# Fitting a helical minibinder to a Rhodococcus DUF6802 protein

The target is a DUF6802 domain-containing protein from Rhodococcus, possibly just one domain of it: MATMDSPLLPELDPESFGHGSGPVALTDLTHDIDGDGVLDTQTFVVGDSTVVASDMDGDGDADHLTMFDSSGGFESWEFQRHDDGTETWTRTDEGNLSGL

The minibinder starts as: PSEEAKEALKLLKENKDDFLKMIEEAIEEIAKEKGKKGKKKKIKIDFEEILNAFENNEGLLILVAKIYKYIKAKGSKNLKRALLALTIHALSQ

The two are predicted to dock like this:
């Protein structure tokens, strides 16, 4: 019998993440950020990065990611599935919190 | 506590009403994106519970305070989402 079937963290490598990265499965949603009673968001740490990831359409994969590294850098990304079957991430925001 | 954590705590305490308003705005904005028939519920968030949650996680306190400060200076819908999520995460600890 298999009793270890939950991944501890979503599979994400902040150092190599980009446009061509694949879907990020979210199997342990813990927050409801829009208050509708359905869990939609997971917050986790990978390496030195803190990640906030949301599955807003309920398909099991993240639609939005925001990553914060230890130096104050941040990036926001959105996932899209295109009509031709390709899947891409688009960076929608970036900056550095320490620059204030 | 570190000096950075002390400064972060002071910032949030001195700007309590603005911080809570930003959280409420984030909830409303996300609800509109997800559900077009969203009911306008006022979610009451207890600031003392938020501060107590941060006593056990200085790193998260510092991050949330930096995000708040960035949004006040430059605005960002994406960071408002993160601010809300990280605050809820702190409360769930």
């Amino acid at each position: 019998m298999a009793t270890m079937d939950s991944p501890l963290l979503p599979e994400l490598d902040p150092e190599s993440f980009g446009h061509g990265s694949g879907p990020v499965a979210l199997t342990d949603l813990t927050h409801d950020i829009d208050g509708d009673g359905v869990l939609d968001t997971q917050t986790f740490v990978v390496g030195d990065s803190t990640v906030v990831a949301s599955d807003m359409d309920g398909d099991g994969d993240a639609d939005h990611l925001t990553m914060f590294d230890s130096s104050g850098g941040f990036e926001s990304w959105e996932f899209q599935r295109h009509d031709d079957g390709t899947e891409t991430w688009t960076r929608t925001d970036e900056g550095n919190l320490s620059g204030l | 506590p570190s000096e950075e954590a002390k400064e972060a705590l002071k910032l949030l305490k001195e700007n309590k009403d603005d911080f809570l308003k930003m959280i409420e705005e984030a909830i409303e904005e996300i609800a509109k994106e997800k559900g077009k028939k969203g009911k306008k519920k006022k979610i009451k968030i207890d600031f003392e519970e938020i501060l107590n949650a941060f006593e056990n996680n200085e790193g998260l306190l510092i991050l949330v305070a930096k995000i708040y400060k960035y949004i006040k200076a430059k605005g960002s819908k994406n960071l408002k989402r993160a601010l809300l999520a990280l605050t809820i995460h702190a409360l769930s600890q």

The target's site spans strands carrying Val52, Phe68 and Phe74, an acidic loop around Asp34, and a tail with Leu97 and Leu100. Binder helix 1 faces the loop, helix 3 the tail, and helix 4 the strands. Nothing here is measured: structures and binding effects are all computational predictions.

Each trial swaps binder residues in the running best, initially the starting design.

## The target's tail and acidic loop

What does Tyr70Phe/Ala73Val do? Predicted affinity holds level. Phe70 keeps the tyrosine's contacts with target Phe74, Leu97 and Leu100, and Val73 still meets Leu100, suggesting the hydroxyl is dispensable.

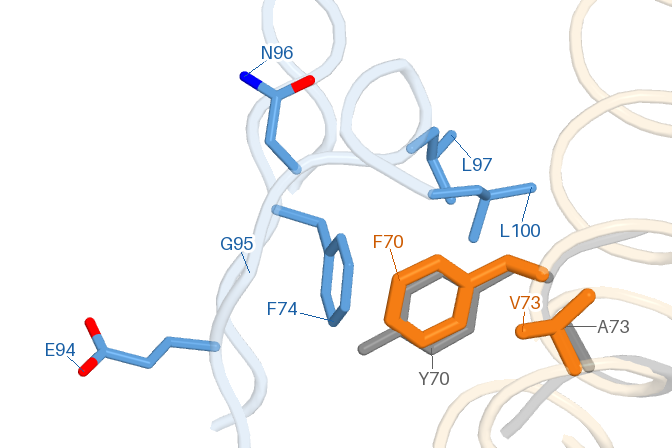
Tyr70Phe/Ala73Val near target Phe74, Leu97 and Leu100, with old side chains gray, new ones orange and target residues blue. Each close-up shows one of several predicted models, with close polar atoms joined by dashes; the text goes by what most predictions agree on, which may be fewer bonds.

How does Ile30Lys/Ala31Asn/Ile43Val/Ala82Val fare? The modelled interaction is essentially unchanged. Lys30 rests on target Ile33 and Asp34 as isoleucine did, while Asn31 and Val43 give up faint contacts. Val82 adds target Val52 to Thr66 and Phe68, so modest growth seems to fit there.

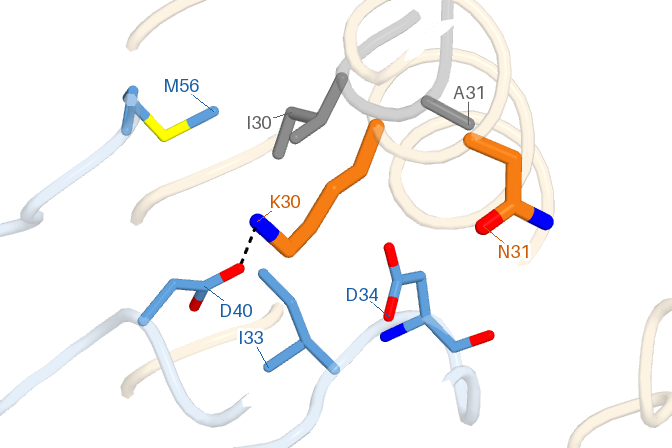
Ile30Lys/Ala31Asn beside target Ile33, Asp34 and Met56.

What happens with Lys34Leu/Leu63Arg/Ala73Val/Ala82Phe? Predicted affinity falls. The binder shifts, and Leu34 lacks lysine's salt bridges to target Asp34 and Asp36. Arg63 leaves target Thr50 and Phe68, Val73 loses the tail, and Phe82 lies against target Phe68, Phe74 and Leu97. No single swap can be blamed.

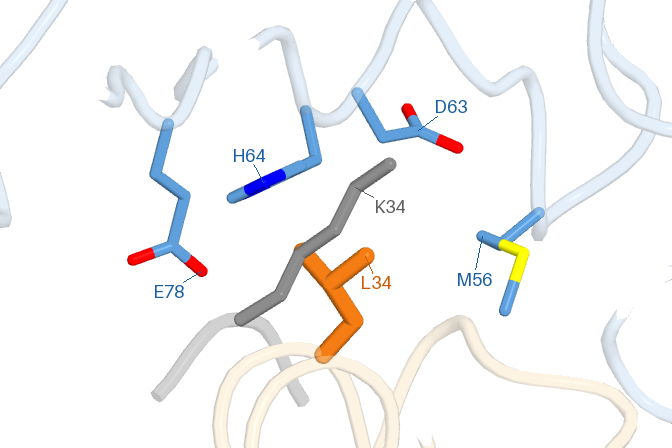
Lys34Leu near target Met56, Asp63 and Glu78, with the old binder laid onto the new pose.

## Helix 4 and the strands

Where does Ala31Phe/Lys66Leu/Leu86Ser/Ile88Val lead? The modelled interaction gets weaker. Ser86 only grazes target Val52, where leucine packed, and Val88 loses target His31 and Ile33. Phe31 finds no steady partner, and Leu66 keeps target Leu97. Thinner nonpolar packing along helix 4 is a plausible cause.

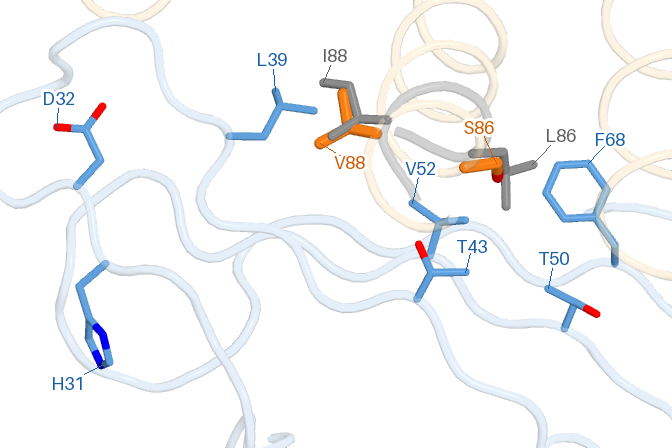
Ile88Val/Leu86Ser opposite target His31, Thr43 and Val52.

What comes of Ile30Tyr/Leu79Phe? Predicted affinity is much lower. Tyr30 gains a hydrogen bond to target Asp40, but Phe79 trades leucine's contact with target Phe68 for Asp93. Either ring may be too bulky, and the new bond evidently does not compensate.

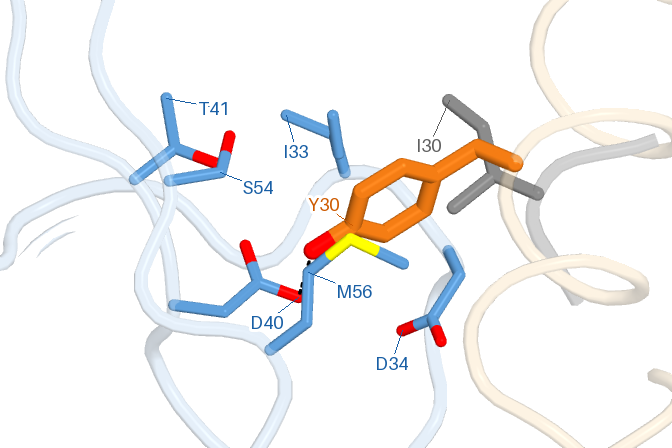
Ile30Tyr among target Ile33, Asp34, Asp40 and Met56.

And Lys34Phe/Ala82Tyr? The pair is computed to be unfavorable. Phe34 keeps target Met56 but cannot form salt bridges. Tyr82 hydrogen-bonds to target Thr66, while nearby binder Asn78 and Arg81 lose contacts, perhaps through crowding. As before, losing Lys34 coincides with a ring at 82, so their effects remain entangled.

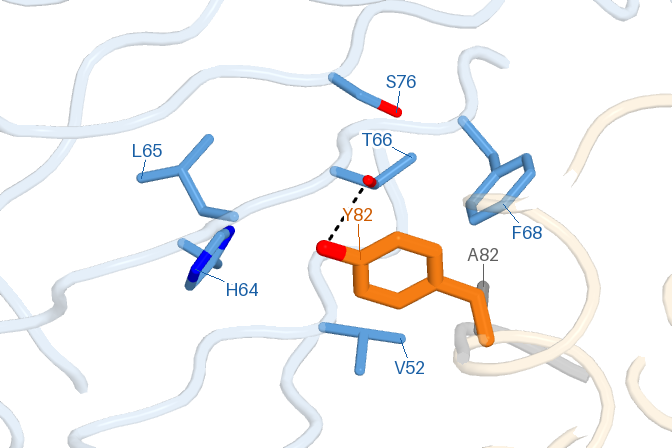
Ala82Tyr beside target Val52, Thr66 and Phe68.

What about Ala73Met/Leu86Asp? Predicted affinity drops. Met73 keeps alanine's contact with target Leu100, but Asp86 merely brushes the target's Val52, where leucine sat firmly. A carboxylate is costly to shield from water, and, like serine, it probably suits this nonpolar patch poorly.

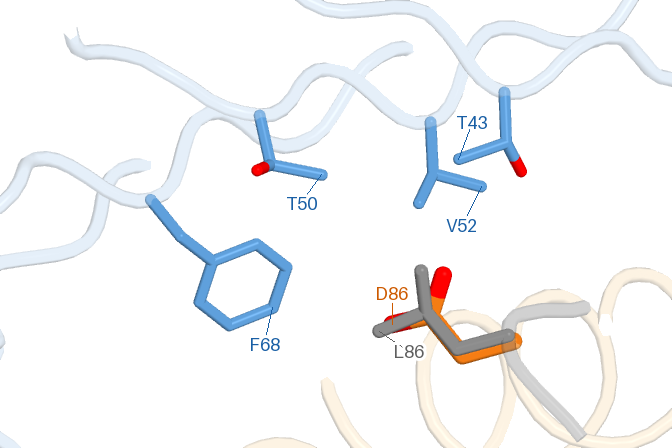
Leu86Asp facing target Thr43, Val52 and Phe68.

## The edges of the site

How does Ile27Arg/Ala31Tyr/Arg81Thr/Leu84Val compare? Predicted affinity stays about the same. Arg27 hydrogen-bonds to the backbone of target Asp32 and Ile33, and Tyr31 reaches target Asp34 and Asp36. Thr81 largely withdraws from target His64, while Val84 retains target Ile33. Gains and losses may cancel.

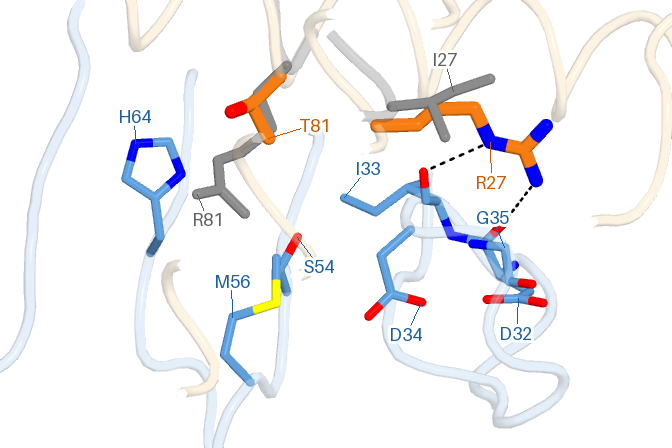
Ile27Arg/Arg81Thr near target Asp32, Ile33 and His64.

What does Tyr70His/Asn78Asp bring? Predicted affinity rises, and this becomes the running best. His70 keeps target Phe74 and Leu97 but releases Leu100, which binder Glu7 and Lys66 now touch. Asp78 retains asparagine's hydrogen bond to target Thr92, though it puts a like charge near target Asp93. The tail may settle better, but the contacts offer no clear explanation.

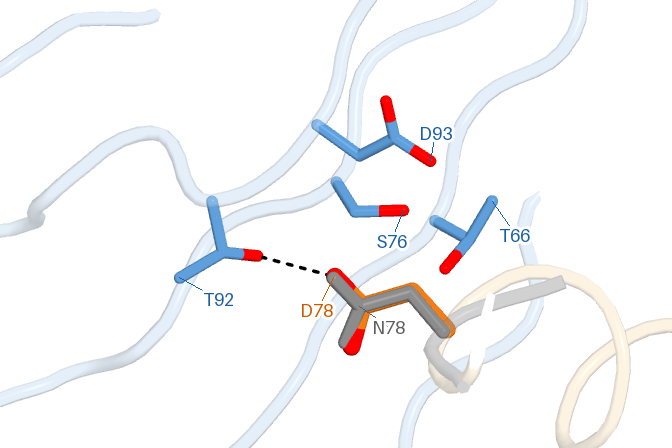
Asn78Asp beside target Ser76, Thr92 and Asp93.

What follows from Arg81Ile/Ser92Gln? The modelled interaction gets stronger, so both swaps are carried forward. Ile81 meets target His64 as arginine did. Where serine only skimmed target His31, the longer Gln92 hydrogen-bonds to it and to the target's Thr30 backbone. That reach may help, though binder Lys34 also gains a salt bridge to target Asp40.

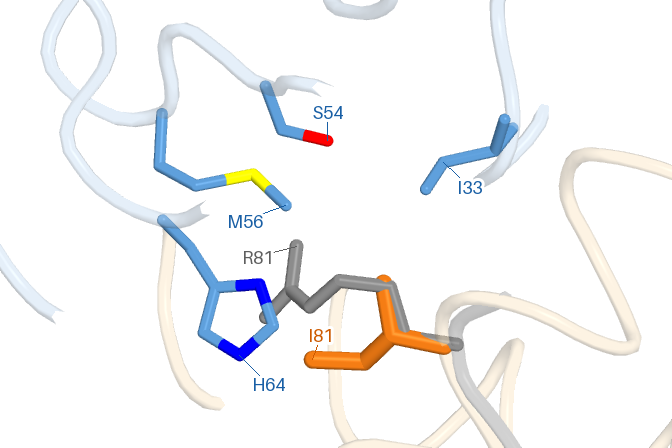
Arg81Ile near target Ile33, Met56 and His64.

Does Ile27Arg/Lys34Arg change things? Predicted affinity hardly moves. Arg27 again bonds to the loop's backbone. Arg34 gives up lysine's salt bridges and hydrogen-bonds to the target's Met56 backbone instead, so those bridges appear replaceable, at least in this combination.

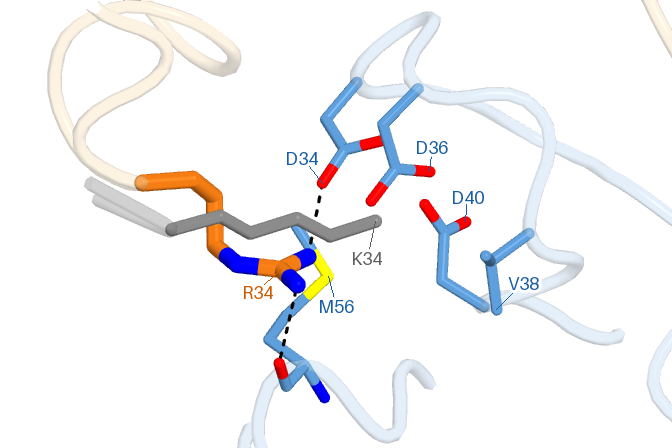
Lys34Arg among target Asp34, Asp36, Asp40 and Met56.

## Around binder position 78

What is the effect of Ile43Gln/Asp78Leu? The pair is computed to be neutral. Gln43 replaces loop packing with a hydrogen bond to the target's Gly35 backbone. Leu78 sheds aspartate's hydrogen bonds to target His64 and Thr92, but also its repulsion from target Glu78 and Asp93, possibly an even trade.

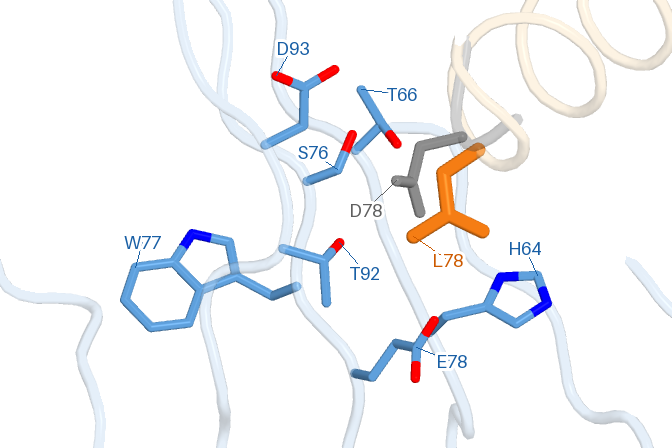
Asp78Leu near target His64, Ser76, Glu78 and Thr92.

How does Lys66Phe/Asp78His/Leu79Tyr/Leu84Val turn out? Predicted affinity falls sharply. Phe66 and Val84 keep their predecessors' partners, but His78 retains only target Thr92. Tyr79 leaves target Phe68 for polar neighbors including Asp93, much as Phe79 did. A ring at 79 is therefore suspect, although never tested alone.

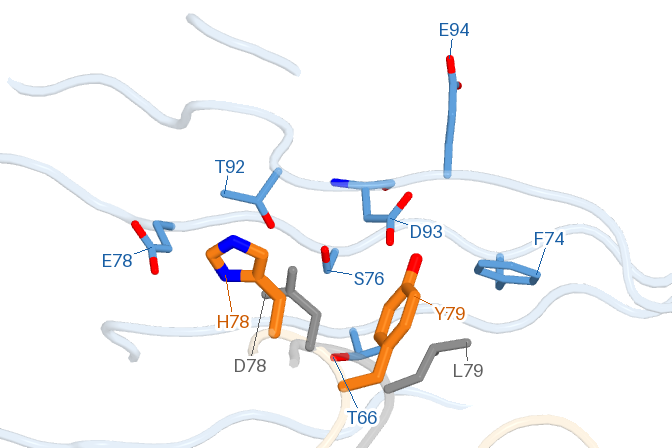
Asp78His/Leu79Tyr beside target Phe74, Thr92 and Asp93.

And Ile67Ser/Asp78Ala? The modelled interaction is about as strong as before. Ser67 loosens isoleucine's hold on target Phe68 and Leu97, and Ala78 loses aspartate's hydrogen bonds. The contacts don't explain why this costs so little, but aspartate itself seems unnecessary at 78.

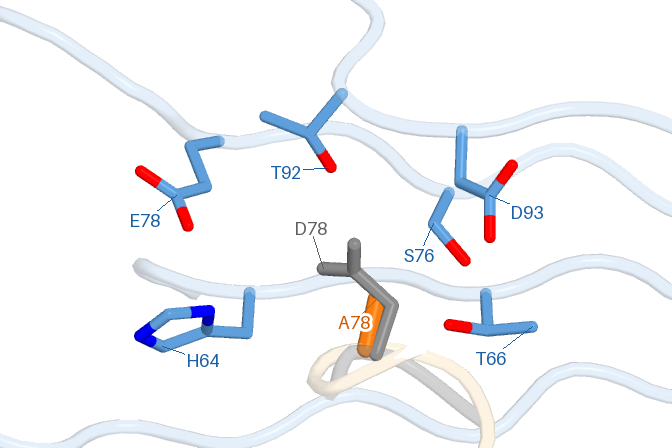
Asp78Ala opposite target His64, Ser76 and Thr92.

## The Phe68 patch and helix 1

What happens with Ile43Thr/Leu86Tyr? Predicted affinity is little changed. Thr43 lets go of the acidic loop, while Tyr86 keeps target Val52 and spreads onto target Thr43, Thr50 and Phe68. Unlike serine or aspartate, tyrosine covers this patch, which may be why it is tolerated.

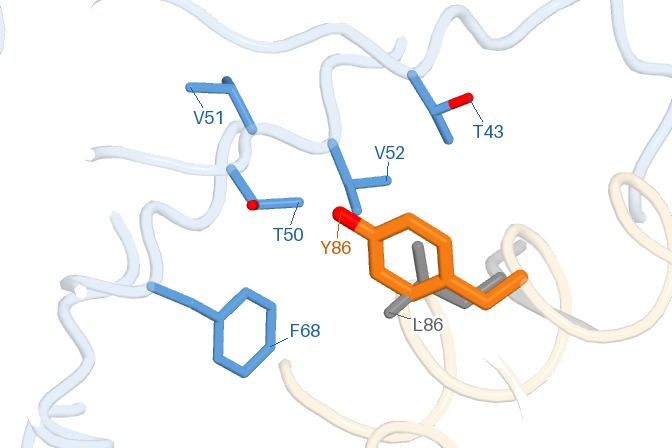
Leu86Tyr against target Thr43, Thr50, Val52 and Phe68.

Does Ile27Val/Leu63Met make a difference? Predicted affinity remains similar. Val27 still touches target Asp34, and Met63 takes over leucine's place on target Thr50 and Phe68. Both swaps preserve nonpolar character and partners.

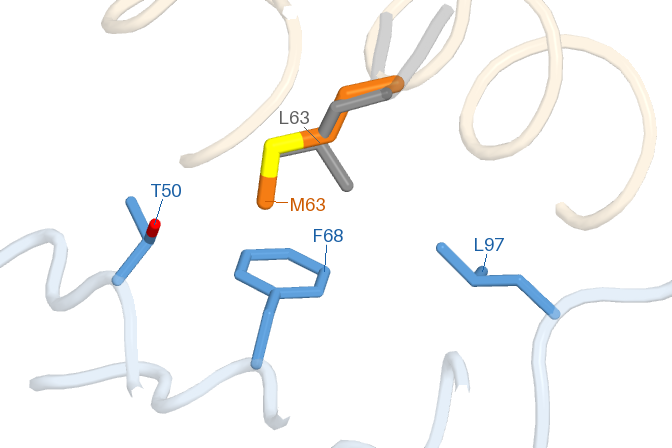
Leu63Met near target Thr50, Phe68 and Leu97.

How does Glu3Phe/Glu4Met/Ile30Val/Ile43Arg fare? It is computed to be favorable and becomes the running best. Met4 settles against target Leu100, which glutamate hardly reached. Arg43 keeps isoleucine's loop contacts and adds a hydrogen bond to the target's Asp32 backbone. Val30 keeps the same partners, and Phe3 has no steady one. Trading negative charge for positive may suit this acidic target, but no swap is isolated.

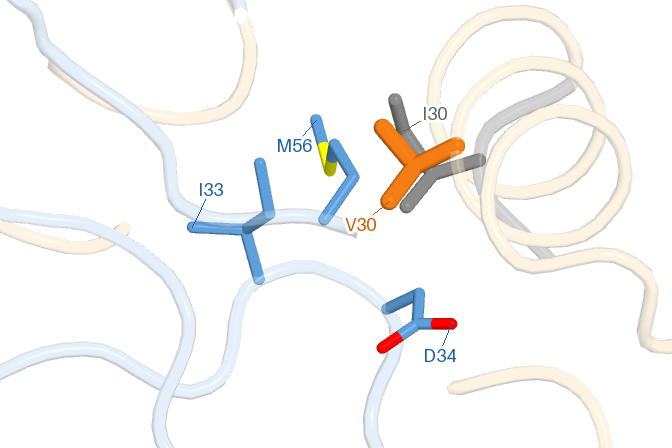
Ile30Val beside target Ile33, Asp34 and Met56.

What does Glu28Leu/Leu61Ala do? The modelled interaction stays level. Neither position makes steady contact with the target before or after, so removing this negative charge brings no evident benefit.

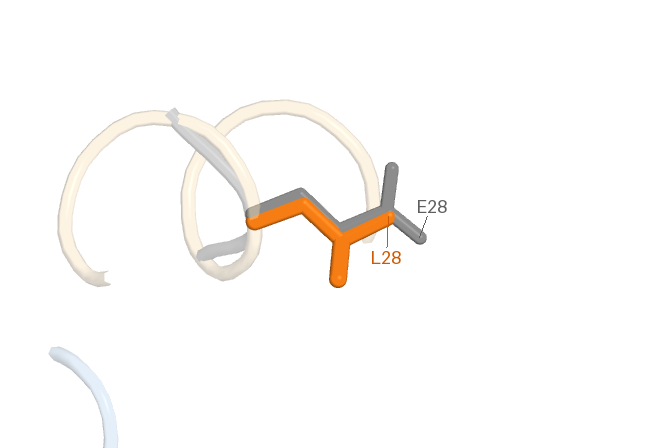
Glu28Leu, with no target residue close enough to be drawn.

## What the target wants

The best design overall combines Tyr70His/Asn78Asp, Arg81Ile/Ser92Gln and Glu3Phe/Glu4Met/Ile30Val/Ile43Arg. Its predicted affinity is far higher than the starting design's, with a confidently modelled interface.

Its sequence is: PSFMAKEALKLLKENKDDFLKMIEEAIEEVAKEKGKKGKKKKRKIDFEEILNAFENNEGLLILVAKIYKHIKAKGSKDLKIALLALTIHALQQ

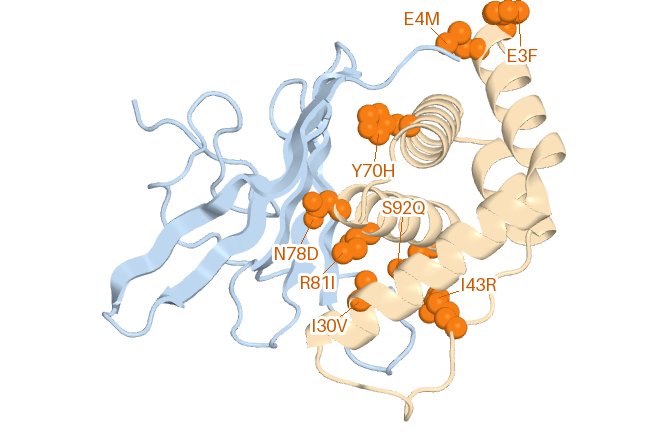
The final complex, with the target pale blue, the binder pale orange and side chains that differ from the start as orange spheres.

With swaps always made in groups, individual preferences are inferences. The predictions favor a nonpolar core on the binder: leucine at 79 against target Phe68 and Phe74, alanine or valine at 82, leucine or tyrosine at 86 over target Val52, leucine or methionine at 63, and isoleucine at 88 beside target Ile33.

Around that core, they favor binder Lys34 or Arg34 and Arg43 at the acidic loop, Gln92 reaching target His31, and Met4 and His70 along the tail. Binder position 78 accepts aspartate, leucine or alanine.

They argue against rings at binder positions 30, 79 and 82, small polar residues at 86, and nonpolar replacements for Lys34, all of which appear only in designs with lower predicted affinity.